# Antibody substitutions against phage tail assembly chaperone G

The target is phage tail assembly chaperone G from Clostridium tagluense, possibly a single domain of it.

Target (residues unprefixed): MKITLDFITGKDTEGEDIVIQKTFIAKVKSRSVRDAMTLISEVNFDNLTPSDLDKVVSFVTDVYGNKFTVDELYDGLGADLFMSTLTESVEGIINGVSSRLDTFPKE

Starting Fv (H: heavy, L: light, each numbered sequentially): VH: EVQLQQSGAELVKPGASVKLSCTASGFLTNYFPSHWVKQRPEQGLEWIGRILPVKGTTKYDPKFQGKATITADTSSNTAYLQLSSLTSEDTAVYYCARSWSMYYWGQGTTLTVSS VL: DIVLTQSQKFMSTSVGDRVSVTCKASQNVLRMLAWYQQKPGQSPKALIYSASSRASGVPDRFTGSGSGTDFTLTISNVQSEDLAEYFCQQSSNSVYTFGGGTKLEIK

Predicted structure:
């Protein structure tokens, strides 16, 4: 399972953001499956509150071993990709090795 | 891998009700939404609604409000579609589908409403 | 309800060709658009989710593109087994909708 985030590393001489992309790979553990089950039971995905959204984002950050922060996840995804990326991450963990997500580890 | 087995074909009279079933096999299927989709002959697909079995929460397309009731039994991994006050407009194949993106599909159940 | 329009009801092509199926949404659906293949007498099968992500086991000659309101499913190197009807579907809100479908015929 993988995610690609945008990072602003500075400004150029004209004041425009310098953006780089980093790709992270998650190794899914049994803990991640349990945490996904809890998340799905507790969060209303049809009407996310800011608190629910923070729970989902924190969960995804933990799955990637905290190689990026919650703020970096919020800031690193375009608004059009944000929800689909979060739902794919949660669903991919539950769906196992035969999931539609090609990045699941096979080890 | 998730597999979905739907109940057999139904022939019913107008005004009756019917309850169709979809049994899932596979890992953690109660944590995936269960959707119902209608397909009339020579027509496209219509999403009816879904249930998230672990929570029992439902959503429906407004056009099926009052027509369709979606329920689930988590102990048997089975979702149900109940259709009330049947008319010829309800004659269709009904599919169940699983996951948020409707990745897994059943074989379909043919419902015929005829006098 | 969000209306998805597939303006081409029927398309005809030859083995080895490239064909594109279009889908236009009545409002912004972000990247929360999927594509399904339905072969004659069969249930629908997932091809693409999140606008461009291929479902497991789907050949790489199937590609999805687009964001917002305009989406395309492209089939390169069309094969005889690609004879099917293709549907787009959006999940950007709690009420899912399908496009009207595009039937692909192979000469």
């Amino acid at each position: 399972m993988k995610i690609t985030l945008d990072f602003i590393t500075g400004k150029d001489t004209e004041g425009e953001d310098i953006v780089i992309q980093k790709t992270f790979i998650a190794k899914v553990k049994s803990r991640s499956v349990r945490d996904a089950m809890t998340l799905i039971s507790e969060v209303n995905f049809d009407n996310l509150t800011p608190s629910d959204l923070d729970k989902v984002v924190s969960f995804v950050t933990d799955v990637y071993g905290n190689k990026f922060t919650v703020d970096e996840l919020y800031d690193g995804l375009g608004a059009d990709l944000f929800m689909s990326t979060l739902t794919e991450s949660v669903e991919g963990i539950i769906n196992g090795v035969s999931s539609r997500l090609d990045t699941f580890p096979k080890e | 891998e998730v597999q979905l087995q739907q109940s057999g074909a139904e022939l019913v009279k107008p005004g009756a009700s019917v309850k169709l079933s979809c049994t899932a096999s596979g890992f953690l299927t109660n944590y995936f939404p269960s959707h119902w989709v209608k397909q009339r002959p020579e027509q496209g697909l219509e999403w009816i609604g879904r249930i998230l079995p672990v929570k029992g929460t439902t959503k429906y397309d407004p056009k099926f409000q009052g027509k369709a009731t979606i329920t689930a039994d988590t102990s048997s991994n089975t979702a149900y579609l109940q259709l009330s006050s049947l008319t010829s407009e309800d004659t269709a194949v009904y599919y169940c589908a699983r996951s948020w993106s409707m990745y897994y599909w059943g074989q379909g159940t043919t419902l015929t409403v005829s006098s | 309800d969000i209306v998805l329009t597939q303006s081409q009801k029927f398309m005809s092509t030859s083995v080895g060709d490239r064909v594109s199926v279009t889908c236009k949404a009545s409002q912004n659906v972000l990247r929360m658009l999927a594509w399904y293949q339905q072969k004659p007498g069969q249930s629908p099968k997932a091809l693409i989710y999140s606008a461009s992500s291929r479902a497991s086991g789907v050949p790489d000659r199937f590609t999805g593109s687009g964001s917002g309101t305009d989406f395309t499913l492209t089939i390169s190197n069309v094969q005889s087994e690609d004879l099917a009807e293709y549907f787009c579907q959006q999940s950007s809100n709690s009420v899912y909708t399908f496009g009207g479908g595009t039937k692909l015929e192979i000469k």

Structures and outcomes alike come from computational prediction, not from an assay.

## Around target Ile40, Glu91 and Ile94

Round 1 pairs H:F32G with L:R31L. H:Phe32 rests on target Ile94, and L:Arg31 lies against target Asp80 and Leu81. Predicted affinity falls sharply, so the starting design remains the baseline. The variant has no reliable pose, but losing a hydrophobic side chain or a positive charge beside Asp80 could each be costly.

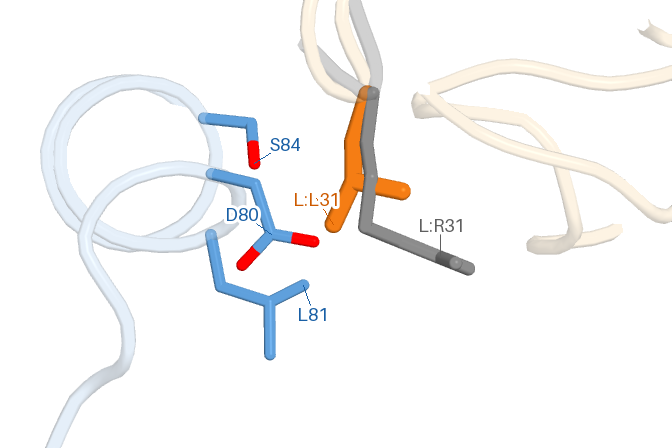
L:R31L overlaid on the baseline pose, with the old side chain gray, the new one orange and target Asp80, Leu81 and Ser84 blue. In every panel, a dashed line is a polar contact in that particular model; some don't hold up in repeat predictions, and the text doesn't count them.

Round 2 combines H:L52Y, H:K55T and H:S101P. H:Leu52 contacts Ile40, H:Lys55 touches Ser41 and hydrogen-bonds to the Val43 backbone, and H:Ser101 grazes Glu91. The result is a predicted loss. The new contacts are uncertain, though threonine may be too short to reach Val43 and proline may distort CDR-H3.

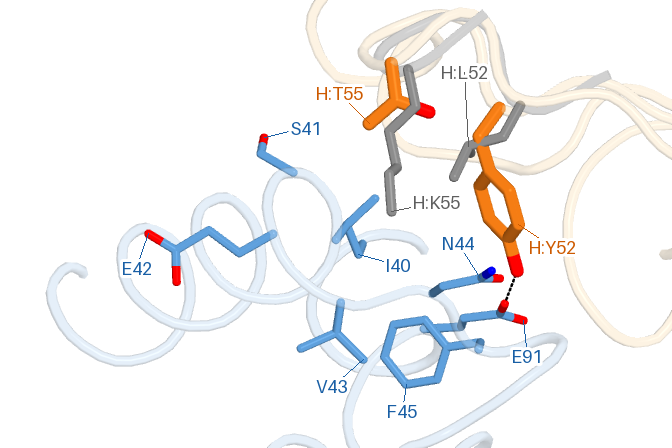
H:K55T and H:L52Y with target residues Ile40 through Phe45.

Round 3 makes H:F32Y at the Ile94 contact, H:S99H at a hydrogen bond to Glu91, and L:L30K at a contact with Asp80. A large predicted loss follows. The complex cannot be placed reliably, so crowding by the larger heavy-chain residues is only a guess.

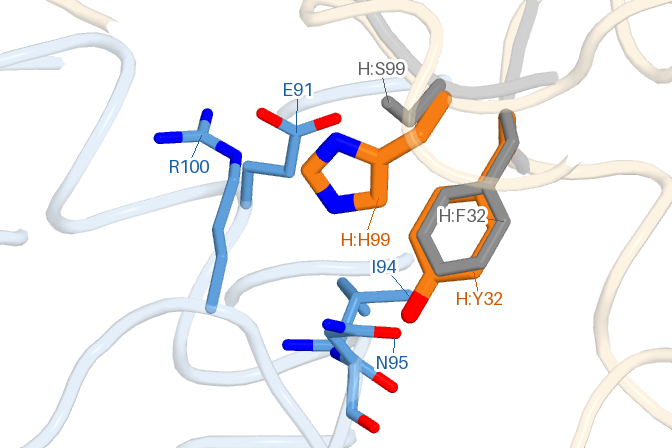
H:F32Y and H:S99H overlaid on the baseline pose near target Glu91 and Ile94.

Round 4 tries H:V54G and H:Y103F. H:Val54 brushes Ile40 and Ser41, while H:Tyr103 has no stable target partner. Predicted affinity falls steeply. No dependable pose emerges, and the sparse original contacts do not explain the result.

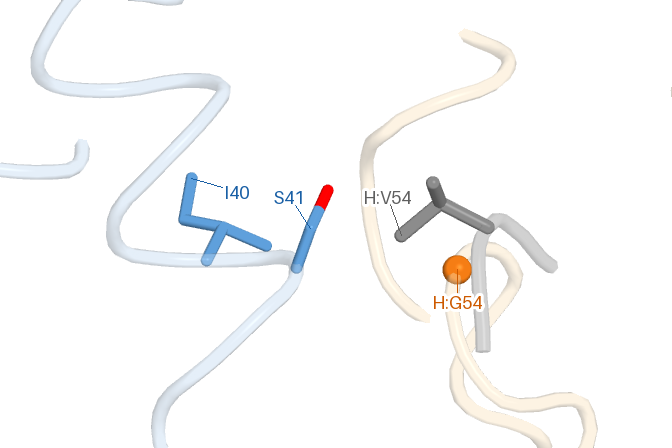
H:V54G overlaid on the baseline pose beside target Ile40 and Ser41.

Round 5 brings H:S99N, H:Y103E, H:Y104S and L:R54Y. H:Ser99 hydrogen-bonds to Glu91, H:Tyr104 skims Asn95, and the other two lack lasting contacts. Predicted affinity falls. The geometry is unresolved, but a new glutamate near Glu91 could be repelled.

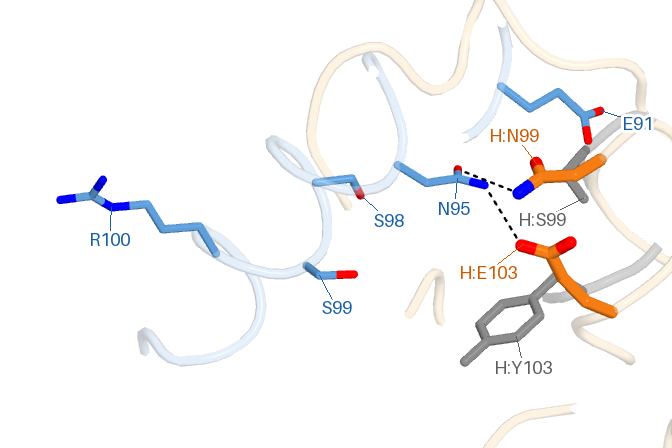
H:S99N and H:Y103E near target Glu91 and Asn95.

In round 6, H:F32L and H:L52N replace the residues lying on Ile94 and Ile40, respectively. The predicted loss is large. There is no trustworthy pose to separate their effects, although polar asparagine is plausibly a poor partner for the hydrocarbon of Ile40.

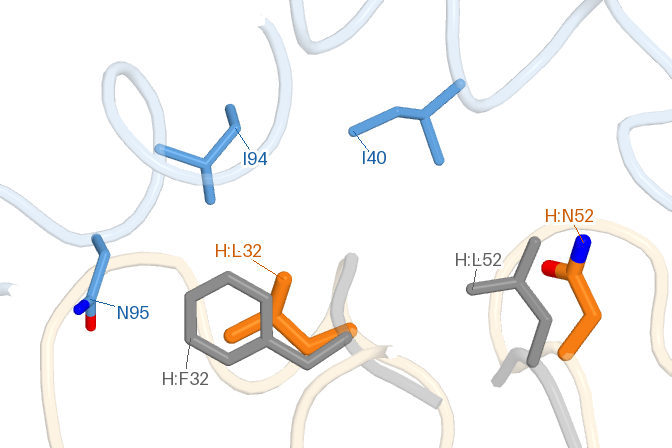
H:F32L and H:L52N overlaid on the baseline pose with target Ile40, Ile94 and Asn95.

## Target Glu88 and the Met37–Ile94 patch

Round 7 introduces L:Y49R and L:S53G. Framework residue L:Tyr49 leans on Glu88, and L:Ser53 has no regular contact. Predicted affinity is about level, and neither substitution is kept. L:Arg49 forms salt bridges with Glu88 and Glu91, and H:Trp100 gains Ile40, but H:Leu28 leaves Ile94. These changes may cancel, and exposed salt bridges often yield little once the cost of displacing water is paid.

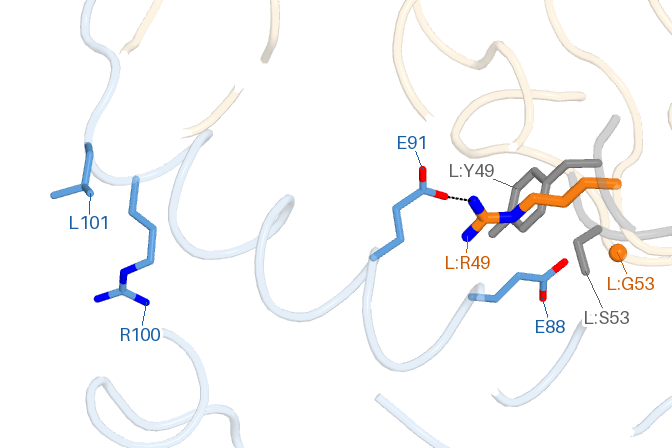
L:Y49R and L:S53G near target Glu88 and Glu91.

Round 8 places H:F32I at the Ile94 contact and H:S101L at the edge of Glu91. Predicted affinity hardly moves, so the baseline stands. H:Ile32 still meets Ile94, the H:Leu101 backbone hydrogen-bonds to Glu91, and L:Met32 reaches Met83. The Ile94 contact apparently does not require an aromatic ring.

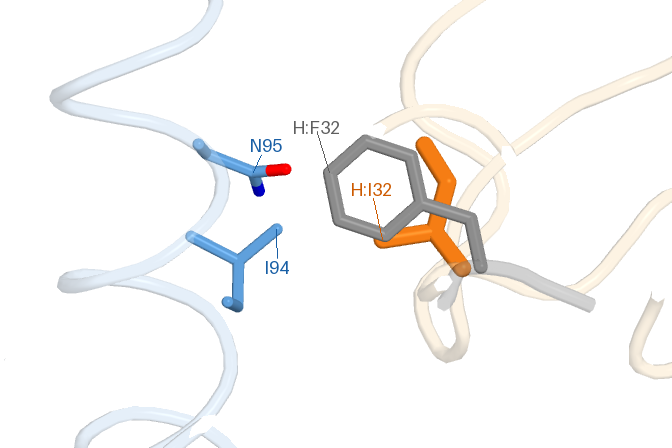
H:F32I beside target Ile94 and Asn95.

Round 9 tests H:L28M and L:S56Q. H:Leu28 spans Met37 and Ile94, whereas L:Ser56 has no settled partner. This gives a predicted loss. Placement is uncertain, but flexible methionine may fit the hydrophobic patch less well than branched leucine.

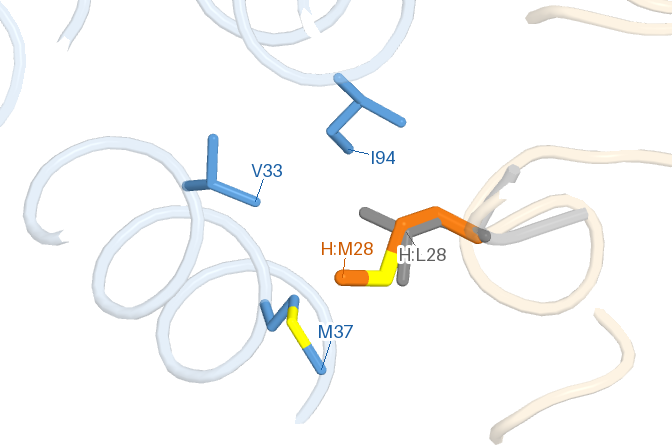
H:L28M among target Val33, Met37 and Ile94.

## Target Ile40–Asp46 and Asp80–Glu88

Round 10 combines H:S34A, H:R50K, H:K55Q and L:S53K. H:Arg50 forms a salt bridge with Asp46, H:Lys55 meets Ser41 and the Val43 backbone, and neither serine engages the target consistently. Predicted affinity rises, and all four enter the baseline.

H:Gln55 now hydrogen-bonds to the backbones of Ile40, Ser41 and Val43, and L:Lys53 adds a salt bridge to Glu88. H:Lys50 keeps the Asp46 bridge, while H:Ala34 stays out of contact. H:Val54 also settles on Ser41, and H:Trp100 on Ile40. An amide that both donates and accepts hydrogen bonds probably suits this exposed backbone, and lysine complements the acidic helix, but no single substitution can be credited.

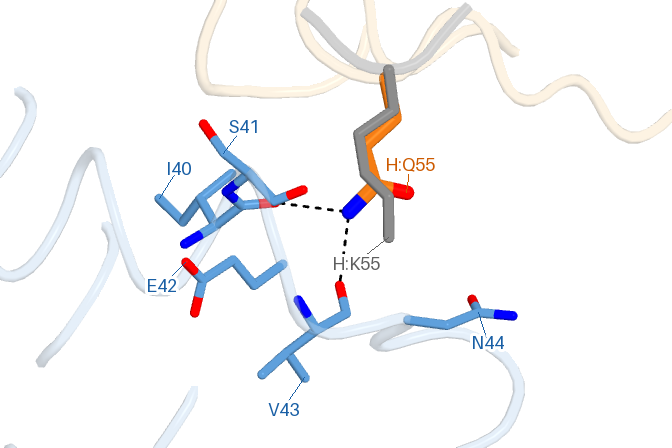
H:K55Q along target residues Ile40 through Asn44.

Round 11 makes H:L28V, H:Y104W, L:L30E and L:S94N. In the baseline, H:Leu28 touches Met37, H:Tyr104 hydrogen-bonds to Asn95, L:Leu30 sits on Asp80, and L:Ser94 adjoins Asp46. Predicted affinity falls sharply.

L:Glu30 gains hydrogen bonds to the backbone from Phe82 to Ser84, L:Asn94 bonds to the Asp46 backbone, and H:Val28 touches Met37 and Ser98. However, H:Trp104 meets Asn95 without a hydrogen bond, and L:Ser67 loses its bond to Asp80. A carboxylate beside Asp80 may cost more than the new bonds return.

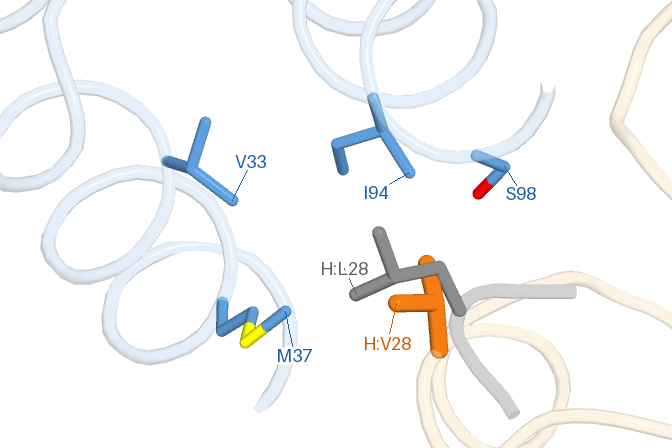
H:L28V with target Val33, Met37, Ile94 and Ser98.

Round 12 joins two reversions, H:K50R and H:Q55K, to H:M102P and L:R31Y. H:Lys50 pairs with Asp46, H:Gln55 holds the target backbone, and H:Met102 lacks a stable contact. L:Arg31 lies on Asp80 and Leu81, sharing a backbone hydrogen bond with Asp80. The outcome is a large predicted loss.

H:Arg50 retains the salt bridge and L:Tyr31 hydrogen-bonds to Asp80, but H:Lys55 gives up the bonds to Ile40 and Ser41. H:Val54 also loses Ser41, H:Trp100 loses Thr87, and L:Ser67 loses Asp80. Poorer backbone bonding, less positive charge near Asp80 and a proline in CDR-H3 could all contribute.

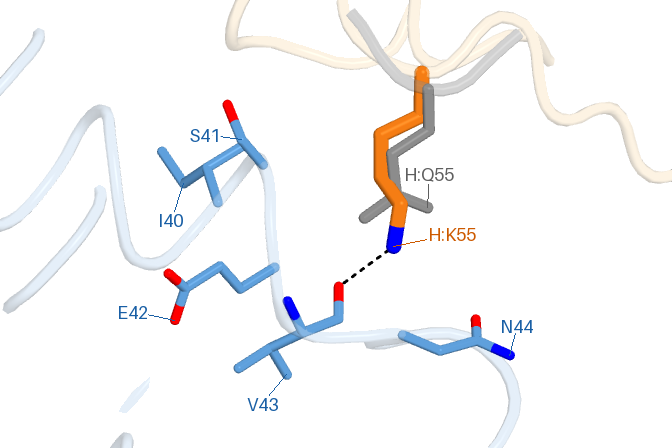
H:Q55K beside target Ile40, Ser41 and Val43.

Round 13 applies H:L52I, L:Y49H and L:S56V. H:Leu52 rests on Ile40, L:Tyr49 rests on Glu88, and L:Ser56 just reaches target Phe104. Predicted affinity falls. L:His49 hydrogen-bonds to Glu88, but H:Ile52 only grazes Ile40 and L:Val56 has no lasting contact. H:Val54 slips off Ser41, and H:Gln55 loses its bond there. Isoleucine branches closer to the backbone than leucine, which may unsettle the fit of CDR-H2.

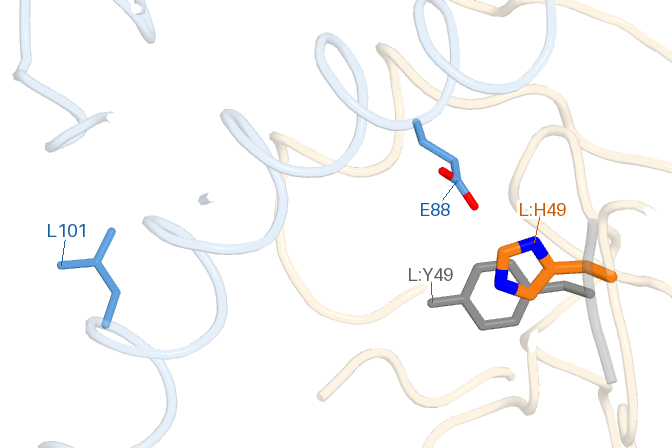
L:Y49H near target Glu88 and Leu101.

## The target helix from Glu88 to Asn95

Round 14 pairs H:F32L with L:Y49K, replacing the rings that lie on Ile94 and Glu88. There is a predicted gain, and both are carried forward. H:Leu32 touches Ile94 and Asn95, and L:Lys49 lies against Glu88. Nearby, H:Ser101 hydrogen-bonds to Glu91 and H:Tyr104 leans on Asn95. Slimmer side chains may let the helix seat better, with lysine complementing its charge. H:F32L also appears in round 6, so that loss probably reflects H:L52N or the different background.

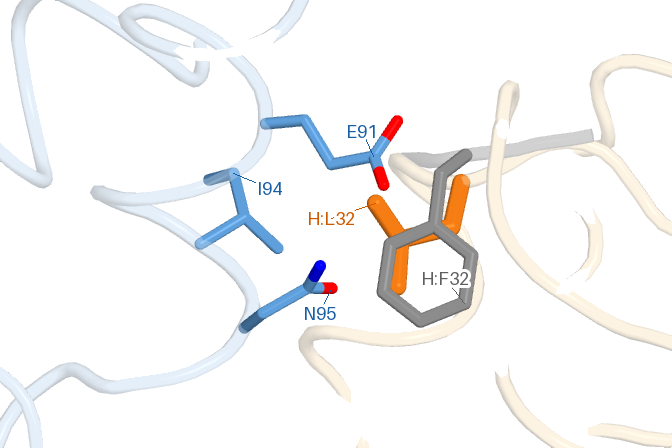
H:F32L with target Glu91, Ile94 and Asn95.

Round 15 introduces H:S99G, H:Y104M and L:M32N. H:Ser99 hydrogen-bonds to Glu91, H:Tyr104 contacts Asn95, and L:Met32 skims Met83 and Ser84. Predicted affinity rises, making this the baseline.

The new residues make little or no contact, and L:Ser67 loses its Asp80 bond. Instead, the H:Ser101 backbone bonds to Glu91, while H:Tyr103 lies on Glu91 and hydrogen-bonds to Asn95. The benefit is probably indirect, with added room or flexibility letting CDR-H3 settle against the helix.

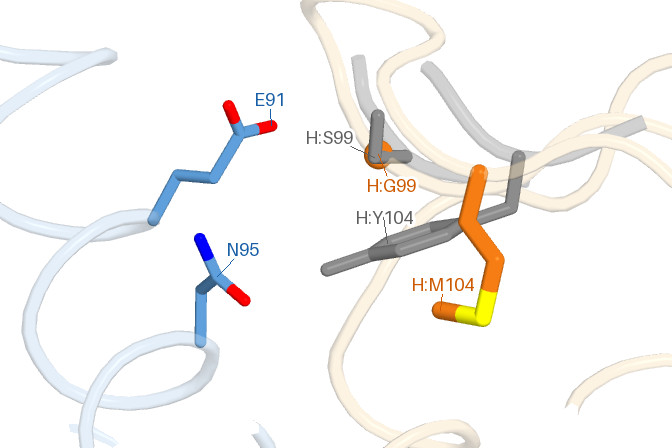
H:S99G and H:Y104M near target Glu91 and Asn95.

## The target helix from Met37 to Ser41

Round 16 combines H:F27N, H:Y31A, H:V54M and L:L30F. H:Phe27 brushes Met37, H:Tyr31 covers Met37 and Ile40, H:Val54 meets Ile40 and Ser41, and L:Leu30 touches Asp80. A predicted loss results.

H:Asn27 disengages, H:Ala31 adds Ile94, H:Met54 adds Met37, and L:Phe30 stays on Asp80. Meanwhile H:Leu52 shifts from Ile40 to Asp46, and H:Gln55 rests on Asn44 instead of Ser41. Alanine likely covers the helix less well than tyrosine, and the rearrangement may spoil the CDR-H2 fit.

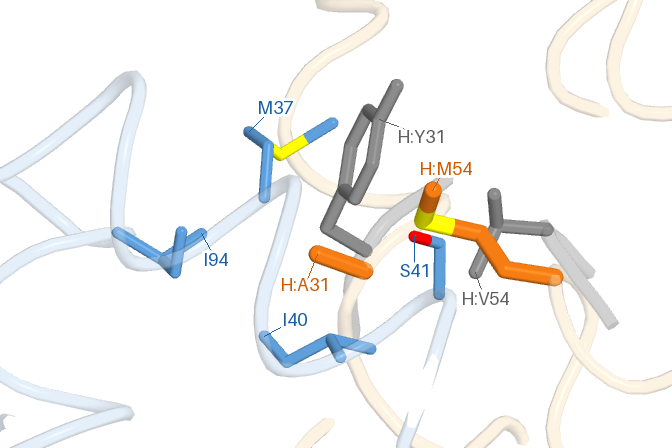
H:Y31A and H:V54M with target Met37, Ile40, Ser41 and Ile94.

## The whole interface

The best design is the round 15 baseline, a large predicted gain over the start. It carries H:F32L, H:S34A, H:R50K, H:K55Q, H:S99G, H:Y104M, L:M32N, L:Y49K and L:S53K.

Final Fv: VH: EVQLQQSGAELVKPGASVKLSCTASGFLTNYLPAHWVKQRPEQGLEWIGKILPVQGTTKYDPKFQGKATITADTSSNTAYLQLSSLTSEDTAVYYCARGWSMYMWGQGTTLTVSS VL: DIVLTQSQKFMSTSVGDRVSVTCKASQNVLRNLAWYQQKPGQSPKALIKSASKRASGVPDRFTGSGSGTDFTLTISNVQSEDLAEYFCQQSSNSVYTFGGGTKLEIK

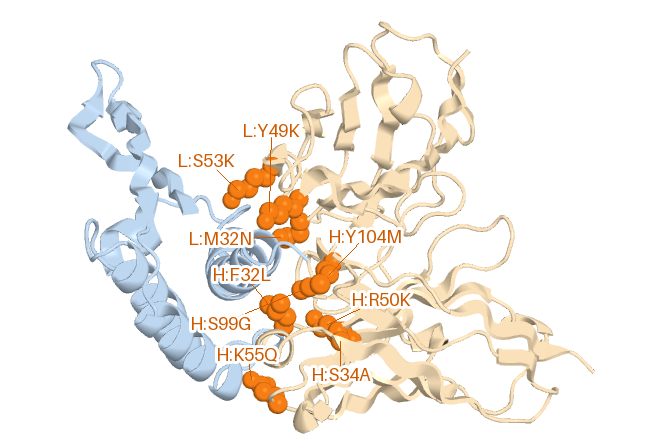
The final complex, with the target pale blue, the binder pale orange and side chains that differ from the start as orange spheres.

The predictions favor hydrophobic cover for target Met37, Ile40 and Ile94, supplied by H:Leu28, H:Tyr31, H:Leu32, H:Leu52 and H:Val54, with the amide of H:Gln55 bonding to the adjacent backbone. In CDR-H3, the broad ring of H:Trp100 spans Ile40, Phe45, Thr87 and Glu91, while H:Ser101 and H:Tyr103 offer hydrogen bonds to Glu91 and Asn95. Positive side chains suit the other acidic sites: H:Lys50 at Asp46, L:Arg31 at Asp80, and L:Lys49 and L:Lys53 at Glu88.

Because substitutions come in groups, the cautions are inferences. The predictions disfavor stripping H:Tyr31, H:Leu32 or H:Val54 down to tiny residues, reshaping H:Leu28 or H:Leu52, removing the charge of L:Arg31, placing acids near Asp80 or Glu91, and putting proline in CDR-H3. Added contacts alone do not ensure a predicted gain.